Residue replacements in a nanobody directed at an IS200-like transposase domain

Target, a bacterial transposase IS200-like domain-containing protein: MRKTRILQQGATYHVVAKSNRGEFILNSDEMKEMFLCILERAKKKFNFKLKHYCIMSNHIHLLIEPAPGTSLSKLMQWILSVFAIHFNKMFGLIGHVWYDRFKSKIIRSFQQLINTLQYISDNPVKAGICKESRNYAYSGLYEFKRKRYRLLNPEIYFLWLNLII

Starting nanobody (VHH): QVQLVESGGGLVQAGGSLRLSCTASGRTFSSYAMAWFRQAPGKERDRVSAISPDGDNTWYHDSVKGRFTISRDNAKNTVYLQMNSLKPEDTAVYYCAANEDDIDDSEDFYYYWGQGTQVTVSS

The two are predicted to dock like this:
Amino acid sequence: MRKTRILQQGATYHVVAKSNRGEFILNSDEMKEMFLCILERAKKKFNFKLKHYCIMSNHIHLLIEPAPGTSLSKLMQWILSVFAIHFNKMFGLIGHVWYDRFKSKIIRSFQQLINTLQYISDNPVKAGICKESRNYAYSGLYEFKRKRYRLLNPEIYFLWLNLII
Amino acid sequence: QVQLVESGGGLVQAGGSLRLSCTASGRTFSSYAMAWFRQAPGKERDRVSAISPDGDNTWYHDSVKGRFTISRDNAKNTVYLQMNSLKPEDTAVYYCAANEDDIDDSEDFYYYWGQGTQVTVSS
Repeated sequence: MRKTRILQQGATYHVVAKSNRGEFILNSDEMKEMFLCILERAKKKFNFKLKHYCIMSNHIHLLIEPAPGTSLSKLMQWILSVFAIHFNKMFGLIGHVWYDRFKSKIIRSFQQLINTLQYISDNPVKAGICKESRNYAYSGLYEFKRKRYRLLNPEIYFLWLNLII
Repeated sequence: QVQLVESGGGLVQAGGSLRLSCTASGRTFSSYAMAWFRQAPGKERDRVSAISPDGDNTWYHDSVKGRFTISRDNAKNTVYLQMNSLKPEDTAVYYCAANEDDIDDSEDFYYYWGQGTQVTVSS
């Protein structure tokens, strides 16, 4: 049975943003750390829950629940724009860093939420970067396993991983 | 969770036809949008065709319009791709994919994928 309880407070979205031409704009640990720092700044500027994430070398996945009154579009535009400004300044570049606007999919049920968590977590494994999703440093799962909740709203992990039952 | 299995690939002469099938295991096939993707050697994966959960809306890549037809039979948990007037350029591995919502142009929202079936069109 699908649960809809987490959708009653506001919608949860699977968000994807891709680099222009598939470029590895996030290839280094330094750039991935910068993206995470920008997420931290976003949590101070906007009211939202970050339920999961995975930062790949040429794209990002976020699982986000904006609070009522918080625009997903404005939140994501701010995150992507701040990254693009820093990236271009660091490398002396101009022009578009991201391929297009971010893409988003609304999560309509608890089962869909669980499936999305698994899908996002498995990205580094499918890319051949690691053997197990829990070992990828730039994933919310890695931080959850280490009890580090600076960015995460970790509640769904407890249900997903059967840690509370 | 759903598992997808493609069949019907093979070798065919240019101008010929093939019908691909993709059968889903698991529940709620009728709630999924289905798509066919293809990947030729050394190229990125492209969406070929897609069909809404109820079958009422379809989409085709311009390179296959008029030649390929997507359809589904929700009673049999199966989606089909009828490929006519095949060209050597259609040679690729064809993948079936499912989205728990509606048709989407981004492959990132198709969470379930088959293993693929090879289609080879000889000149």

The site combined strands bearing target H14, V16, K18 and K103 to K105 with a helical stretch running from target Q111 to K126. The starting nanobody met it through CDR3. All structures and effects on binding were computed, and none was measured. Numbering is sequential along each chain rather than by an antibody scheme, and residues not marked as the target's belong to the nanobody. Each candidate was compared with the parent sequence, the best design up to that point.

Candidate 1. P53A+E100L+I103T+D108E changed one CDR2 and three CDR3 positions. P53 and I103 had no stable contacts, E100 hydrogen-bonded to target N115, and D108 contacted target V16, K18 and Y119. The candidate was predicted to bind much worse, and no reliable pose emerged. Leucine cannot make the side-chain hydrogen bond of E100, but any of the replacements could have contributed.

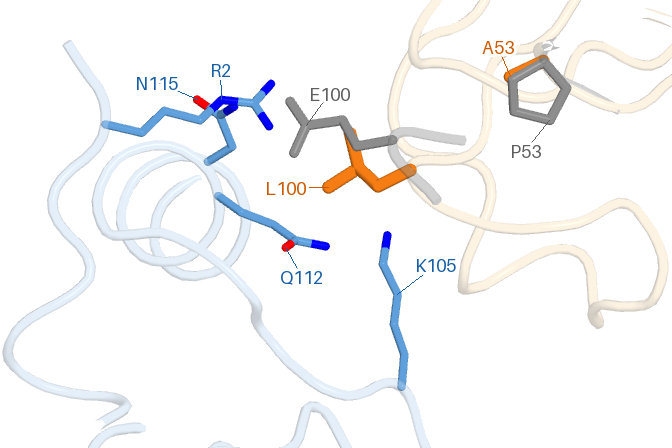
E100L and P53A overlaid on the parent pose near target K105, Q112 and N115, with old side chains gray, new ones orange and target residues blue. The close-ups each come from a single predicted structure, whose polar contacts are dashed; some don't hold up in repeat predictions, and the text doesn't count them.

Candidate 2. S106D placed an acid at a CDR3 position where serine made no lasting contact. The modelled interface deteriorated sharply, leaving the nanobody without a well-defined placement. The parent's contacts did not explain this.

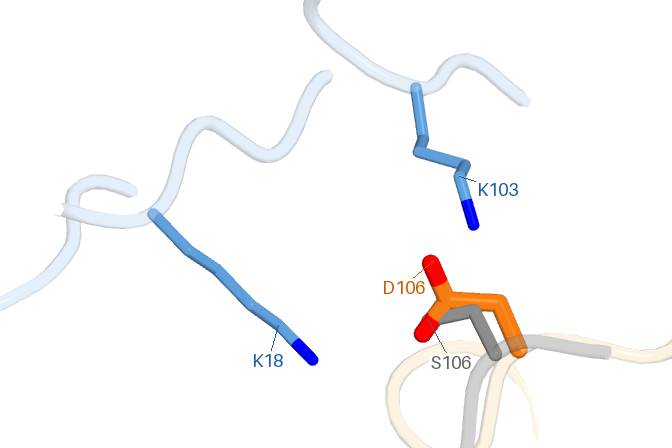
S106D with target K18 and K103.

Candidate 3. D108L+F109S+Y110I+Y112K rewrote the end of CDR3. D108 formed a salt bridge with target K18, F109 lay across the target strands, Y110 grazed target Y119, and Y112 hydrogen-bonded to target N115. The set was computed to be highly unfavorable and gave no dependable complex. Losing a charge pair and several aromatic rings together probably removed too much of the binding surface.

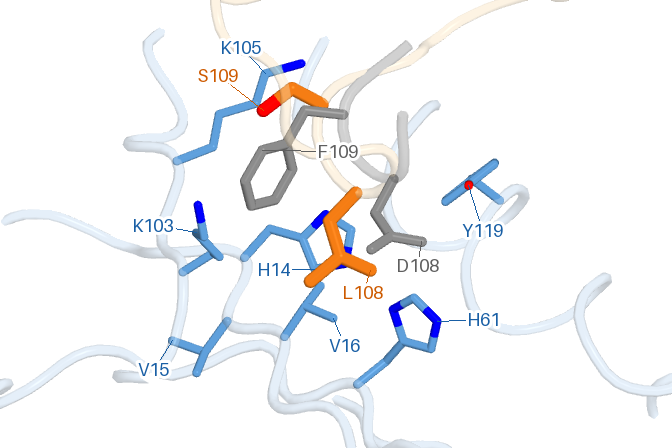
F109S and D108L overlaid on the parent pose near target H14, V16, K103 and Y119.

Candidate 4. D108S+F109Y+Y111E+Y112R altered the same segment, including Y111, which rested against target H14, N115, T116 and Y119 and hydrogen-bonded to target H14 and T116. Predicted binding was far worse, with no settled pose. A glutamate seemed poorly suited to a space filled by a ring, although its effect was not isolated.

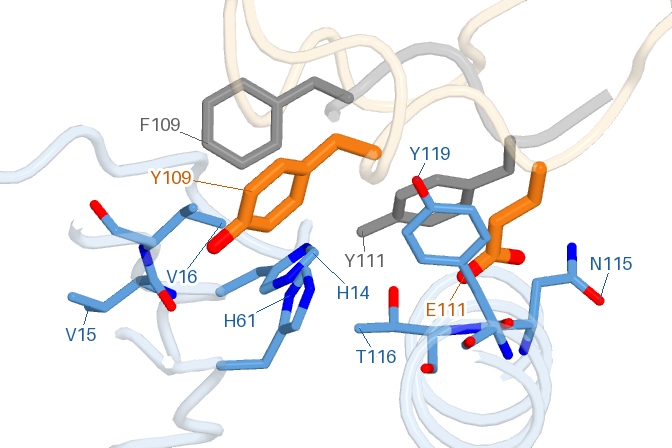
Y111E and F109Y overlaid on the parent pose near target H14, V16, T116 and Y119.

Candidate 5. E100N+S106D+Y110W replaced the glutamate bonded to target N115, the unengaged serine, and the tyrosine that skimmed target Y119. The modelled interface improved, and this became the parent sequence. The pose shifted: N100 packed against target Q112 and hydrogen-bonded to its backbone and to target N115 and T116, while D106 formed a salt bridge with target K103. W110 made no stable contact. S31 in CDR1 now reached target Q111 and N115, whereas D108 left target V16 and F109 lost a backbone hydrogen bond to target K105. An amide both donates and accepts hydrogen bonds, which may have suited this polar helix. Since S106D alone had been unfavorable, its effect apparently depended on the accompanying replacements.

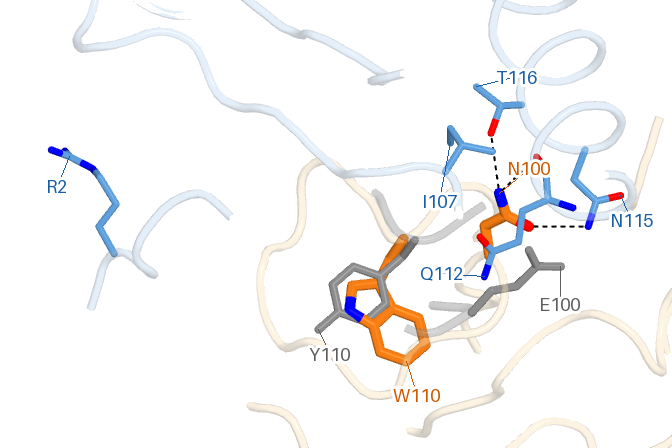
E100N and Y110W with target Q112, N115 and T116.

Candidate 6. S31T+M34I+N99G+D104E spanned CDR1 and CDR3. S31 touched target Q111 and N115, M34 had no stable contact, N99 hydrogen-bonded to target K105, and D104 paired with target K3. This combination was predicted to bind much better and was carried forward. T31 kept the serine's contacts and added a backbone hydrogen bond to target N115, and Y112 bonded to target D122 as Q1 released it. I34, G99 and E104 had no persistent partners. Glycine may have let the loop settle differently, but the contacts accounted poorly for so large a gain.

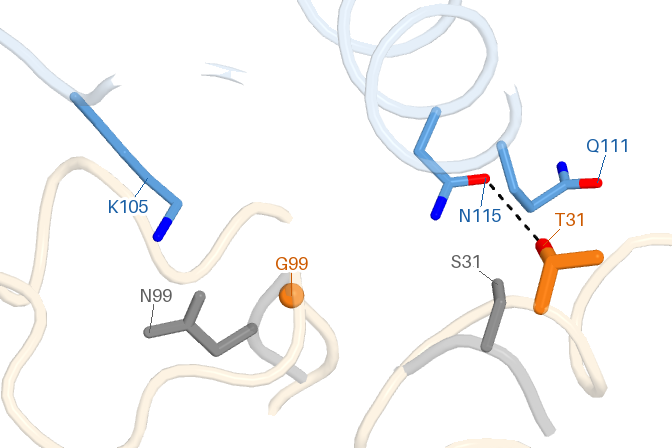
S31T and N99G with target K105, Q111 and N115.

Candidate 7. D106Y+F109E+Y111F replaced the aspartate paired with target K103, the phenylalanine covering target H14, V16 and K103 to K105, and the tyrosine bonded to target H14 and T116. The modelled interface deteriorated greatly. Y106 found no partner, and E109 retained only target H14 and K105. F111 packed against the helix but made no hydrogen bonds, and D108 lost its salt bridges to target K18 and K103. New hydrogen bonds from D102 and E107 evidently did not offset the weaker hold on the strands.

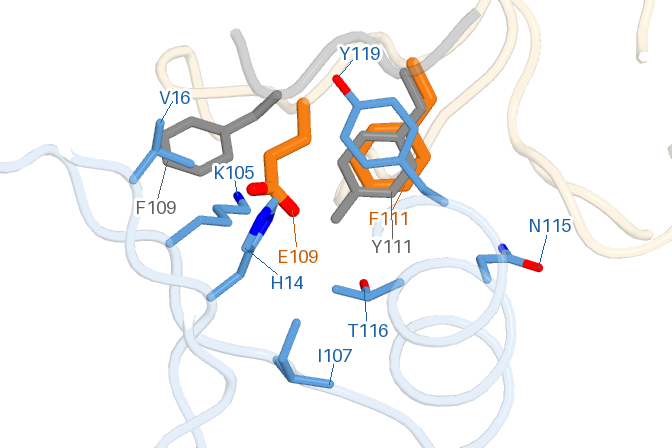
Y111F and F109E with target H14, V16, K105, T116 and Y119.

Candidate 8. N100V+D105T+D108K+Y111T changed both helix-facing and strand-facing residues. N100 and Y111 hydrogen-bonded to target T116, D105 paired with target K105, and D108 with target K18 and K103. The replacements were computed to be strongly unfavorable, and the pose became uncertain. A lysine facing target lysines would be expected to repel them, though the lost hydrogen bonds could have mattered as much.

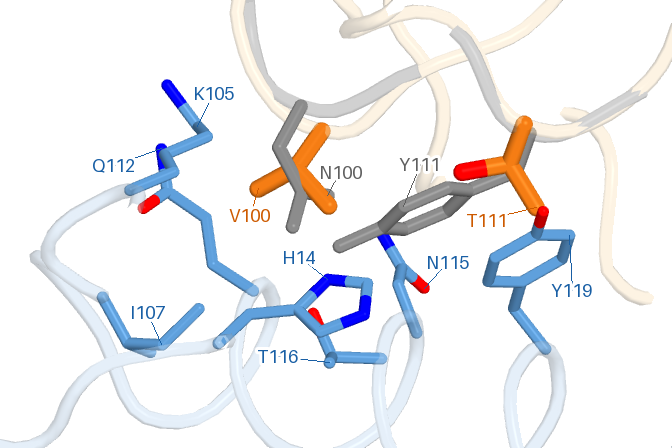
N100V and Y111T overlaid on the parent pose near target H14, Q112, N115 and T116.

Candidate 9. I103T exchanged a hydrophobic CDR3 residue with no stable target contact for a smaller, polar one. It was predicted to bind better and became the parent sequence. T103 made no stable contact either, so the benefit was presumably indirect, perhaps through loop conformation. Its presence in candidate 1 showed that an unfavorable set could conceal a replacement useful in another background.

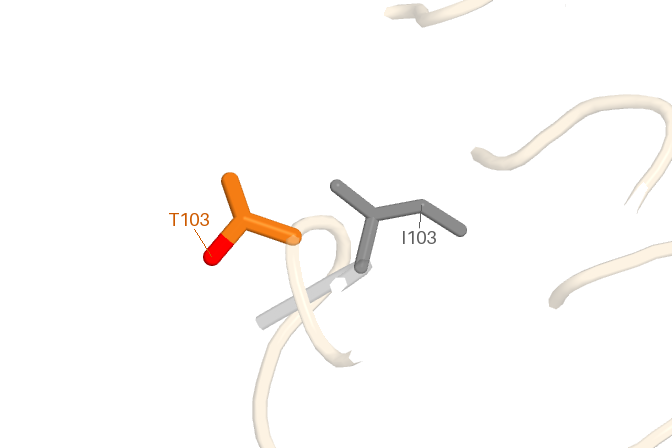
I103T, with no target residue close enough to be drawn.

Candidate 10. R27S+T31I+Y32E+D106Y fell mainly in CDR1. R27 hydrogen-bonded to target Q118, T31 contacted target Q111 and N115, Y32 leaned on target N115, and D106 paired with target K103. Binding was predicted to be far worse, and no credible arrangement was found. The helix contacts of CDR1 and a CDR3 salt bridge were probably disrupted together.

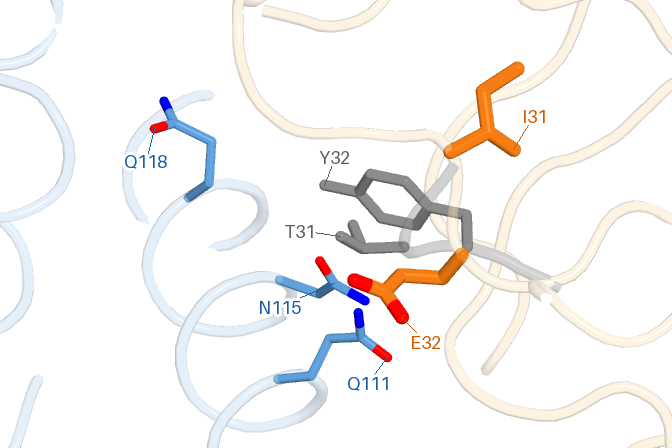
Y32E and T31I overlaid on the parent pose near target Q111, N115 and Q118.

Candidate 11. Y111T shortened the residue that packed among target H14, N115, T116 and Y119 and made a backbone hydrogen bond to target K126. On its own, this was computed to be very unfavorable, with no reliable pose. Threonine retained a hydroxyl but probably lacked the reach and flat surface needed to span strand and helix.

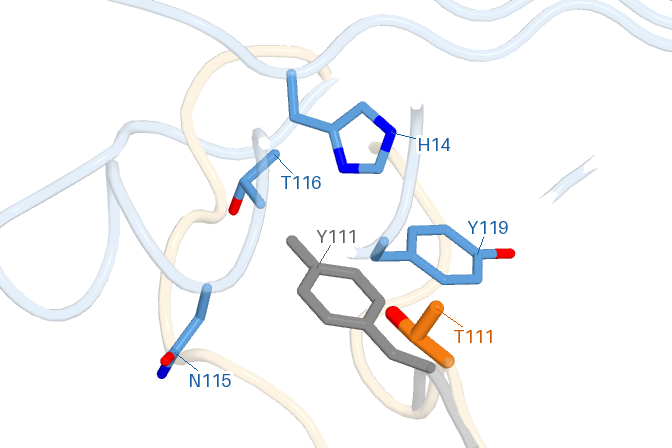
Y111T overlaid on the parent pose near target H14, N115, T116 and Y119.

Candidate 12. R27M+T31I+D106E+Y111R replaced residues bonded to target Q118, N115, K103 and H14, respectively. The modelled interface deteriorated severely and lost its defined placement. D106E preserved the charge, but its effect could not be separated from the removal of the CDR1 polar groups and the tyrosine ring.

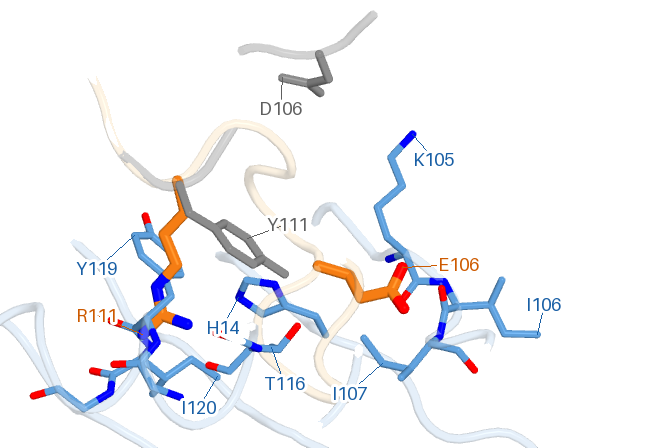
Y111R and D106E overlaid on the parent pose near target H14, K105, T116 and Y119.

Candidate 13. Y112N changed the tyrosine that lay against target Y119 and hydrogen-bonded to target D122. The candidate was predicted to bind worse. N112 lost both contacts and only brushed target K126, probably because it was too short and lacked a ring. The penalty was milder than for Y111T, suggesting a supporting role for this position.

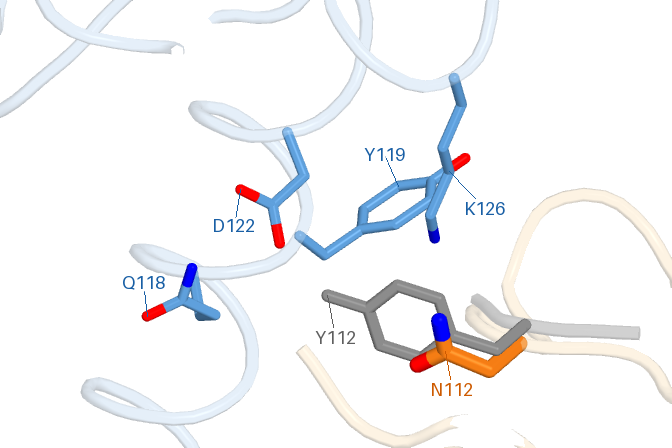
Y112N with target Y119, D122 and K126.

Candidate 14. Y32F+N100Q+Y111S+Y112K altered Y32, N100 and Y111, all touching target N115, and Y112, which touched target Y119 and D122. The set was computed to be highly unfavorable and yielded no trustworthy complex. Given candidate 11, a small residue at position 111 may have been sufficient cause, leaving the conservative Y32F and N100Q unresolved.

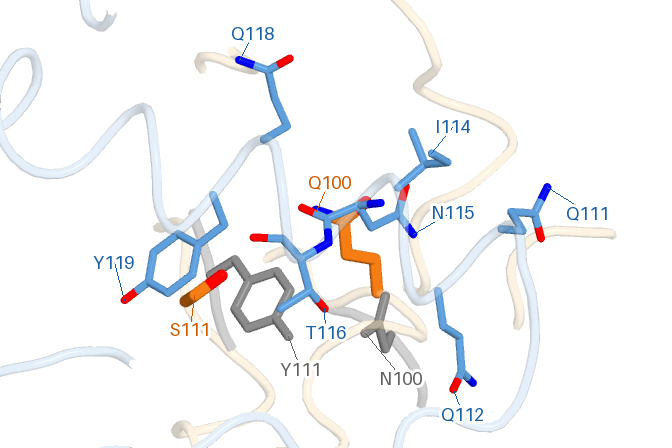
Y111S and N100Q overlaid on the parent pose near target Q112, N115, T116 and Y119.

Candidate 15. T31S+N100E+D106S restored three starting residues, at positions contacting target Q111 and N115, target Q112, N115 and T116, and target K103, respectively. Predicted binding became much worse. S31 kept all the threonine's contacts, but E100 lost the hydrogen bonds to target T116 and the target Q112 backbone, and S106 gave up the salt bridge. D101 gained one with target K105. The losses pointed to positions 100 and 106 without distinguishing between them.

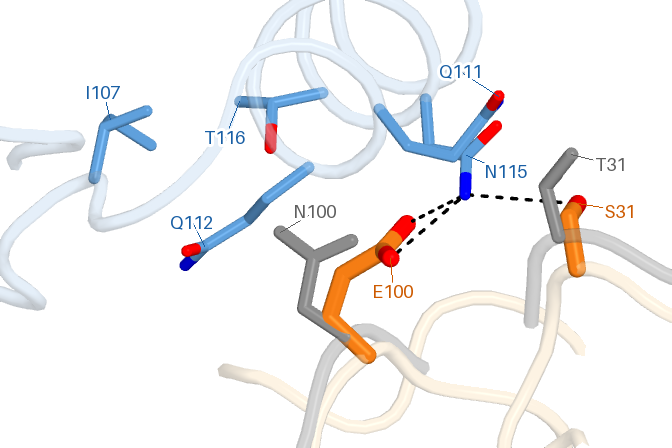
N100E and T31S with target Q111, Q112, N115 and T116.

Candidate 16. Y32K+N100V+D108E+Y111H changed three residues touching target N115 and the aspartate bridging target K18 and K103. The modelled interface deteriorated markedly, and the pose was unresolved. Valine could not reproduce the amide hydrogen bonds and histidine offered a shorter reach than tyrosine, either of which might have contributed.

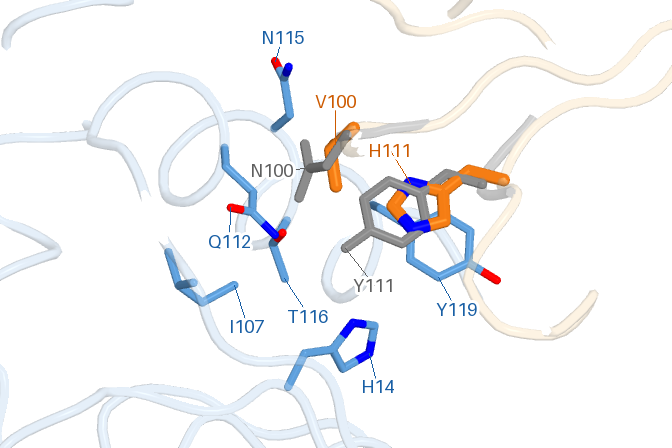
Y111H and N100V with target H14, Q112, N115, T116 and Y119.

Candidate 17. Y111R put a long, charged side chain in place of the ring between target H14 and the helix. It was predicted to bind far worse, with no dependable placement. Together with Y111T, this suggested that neither length nor hydrogen-bonding capacity could substitute for the shape of tyrosine.

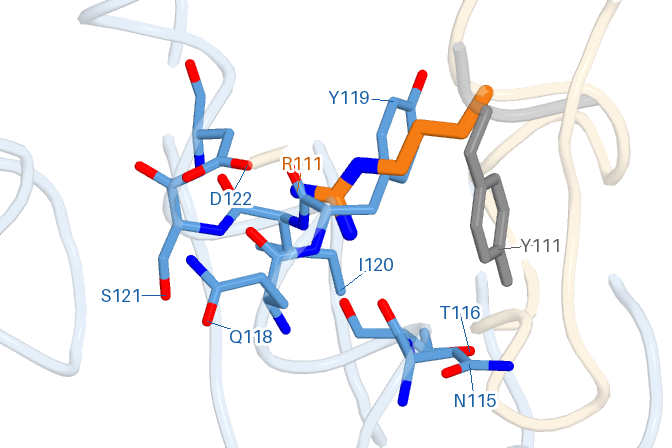
Y111R overlaid on the parent pose near target N115, T116, Y119 and D122.

Candidate 18. T31I+Y32L+D106T+D108H replaced two CDR1 residues touching target N115 and the two aspartates paired with target K103. These replacements were computed to be strongly unfavorable. I31 and L32 still packed against the helix, although I31 lacked the side-chain hydrogen bond. T106 made no stable contact, H108 touched target K103 without a salt bridge, and Y112 lost its bond to target D122. Removal of both acids was a likely cause, which a new pairing of D101 with target K105 did not make up for.

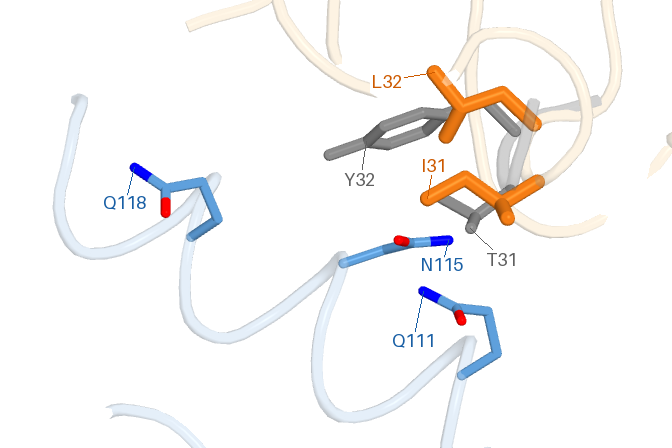
T31I and Y32L with target Q111, N115 and Q118.

The best design was candidate 9, which carried S31T+M34I+N99G+E100N+I103T+D104E+S106D+Y110W. Its interface was modelled with confidence, and it was predicted to bind much better than the starting nanobody.

Final sequence: QVQLVESGGGLVQAGGSLRLSCTASGRTFSTYAIAWFRQAPGKERDRVSAISPDGDNTWYHDSVKGRFTISRDNAKNTVYLQMNSLKPEDTAVYYCAAGNDDTEDDEDFWYYWGQGTQVTVSS

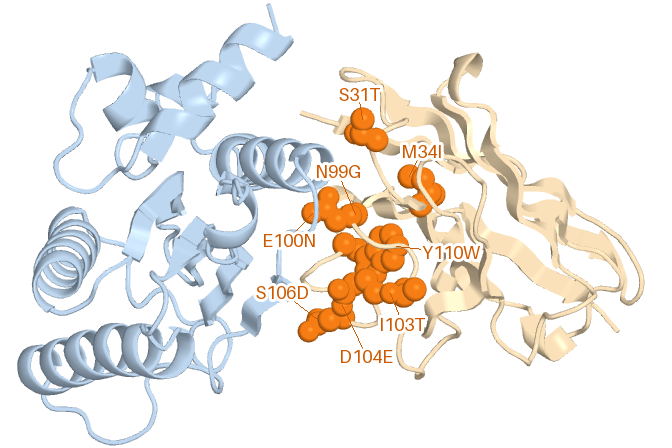
The whole final complex, with the target pale blue, the nanobody pale orange and side chains differing from the start as orange spheres.

The predictions favored an aromatic CDR3 core flanked by acidic and neutral polar residues. The evidence was firmest for Y111, which joined target H14 to target N115, T116 and Y119, and for Y112, which met target Y119 and D122; single replacements at either were computed to be unfavorable. F109 covered the strands around target V16, although it was changed only in combination.

Facing the target lysines, the models favored acids: D108 with target K18 and K103, D106 with target K103 and, in the final model, E104 with target K105. D106 was favorable only in company, first with N100 and W110. Along the polar helix, the preferred arrangement had a short amide at position 100 bonding to target Q112, N115 and T116, with T31 and Y32 against target N115 and R27 at target Q118. Threonine was preferred to isoleucine at position 103, away from the target. The predictions argued against shrinking or charging the interface aromatics, removing the acids opposite target K18 and K103, and putting hydrophobic side chains in place of the hydrogen-bonding residues at positions 31 and 100.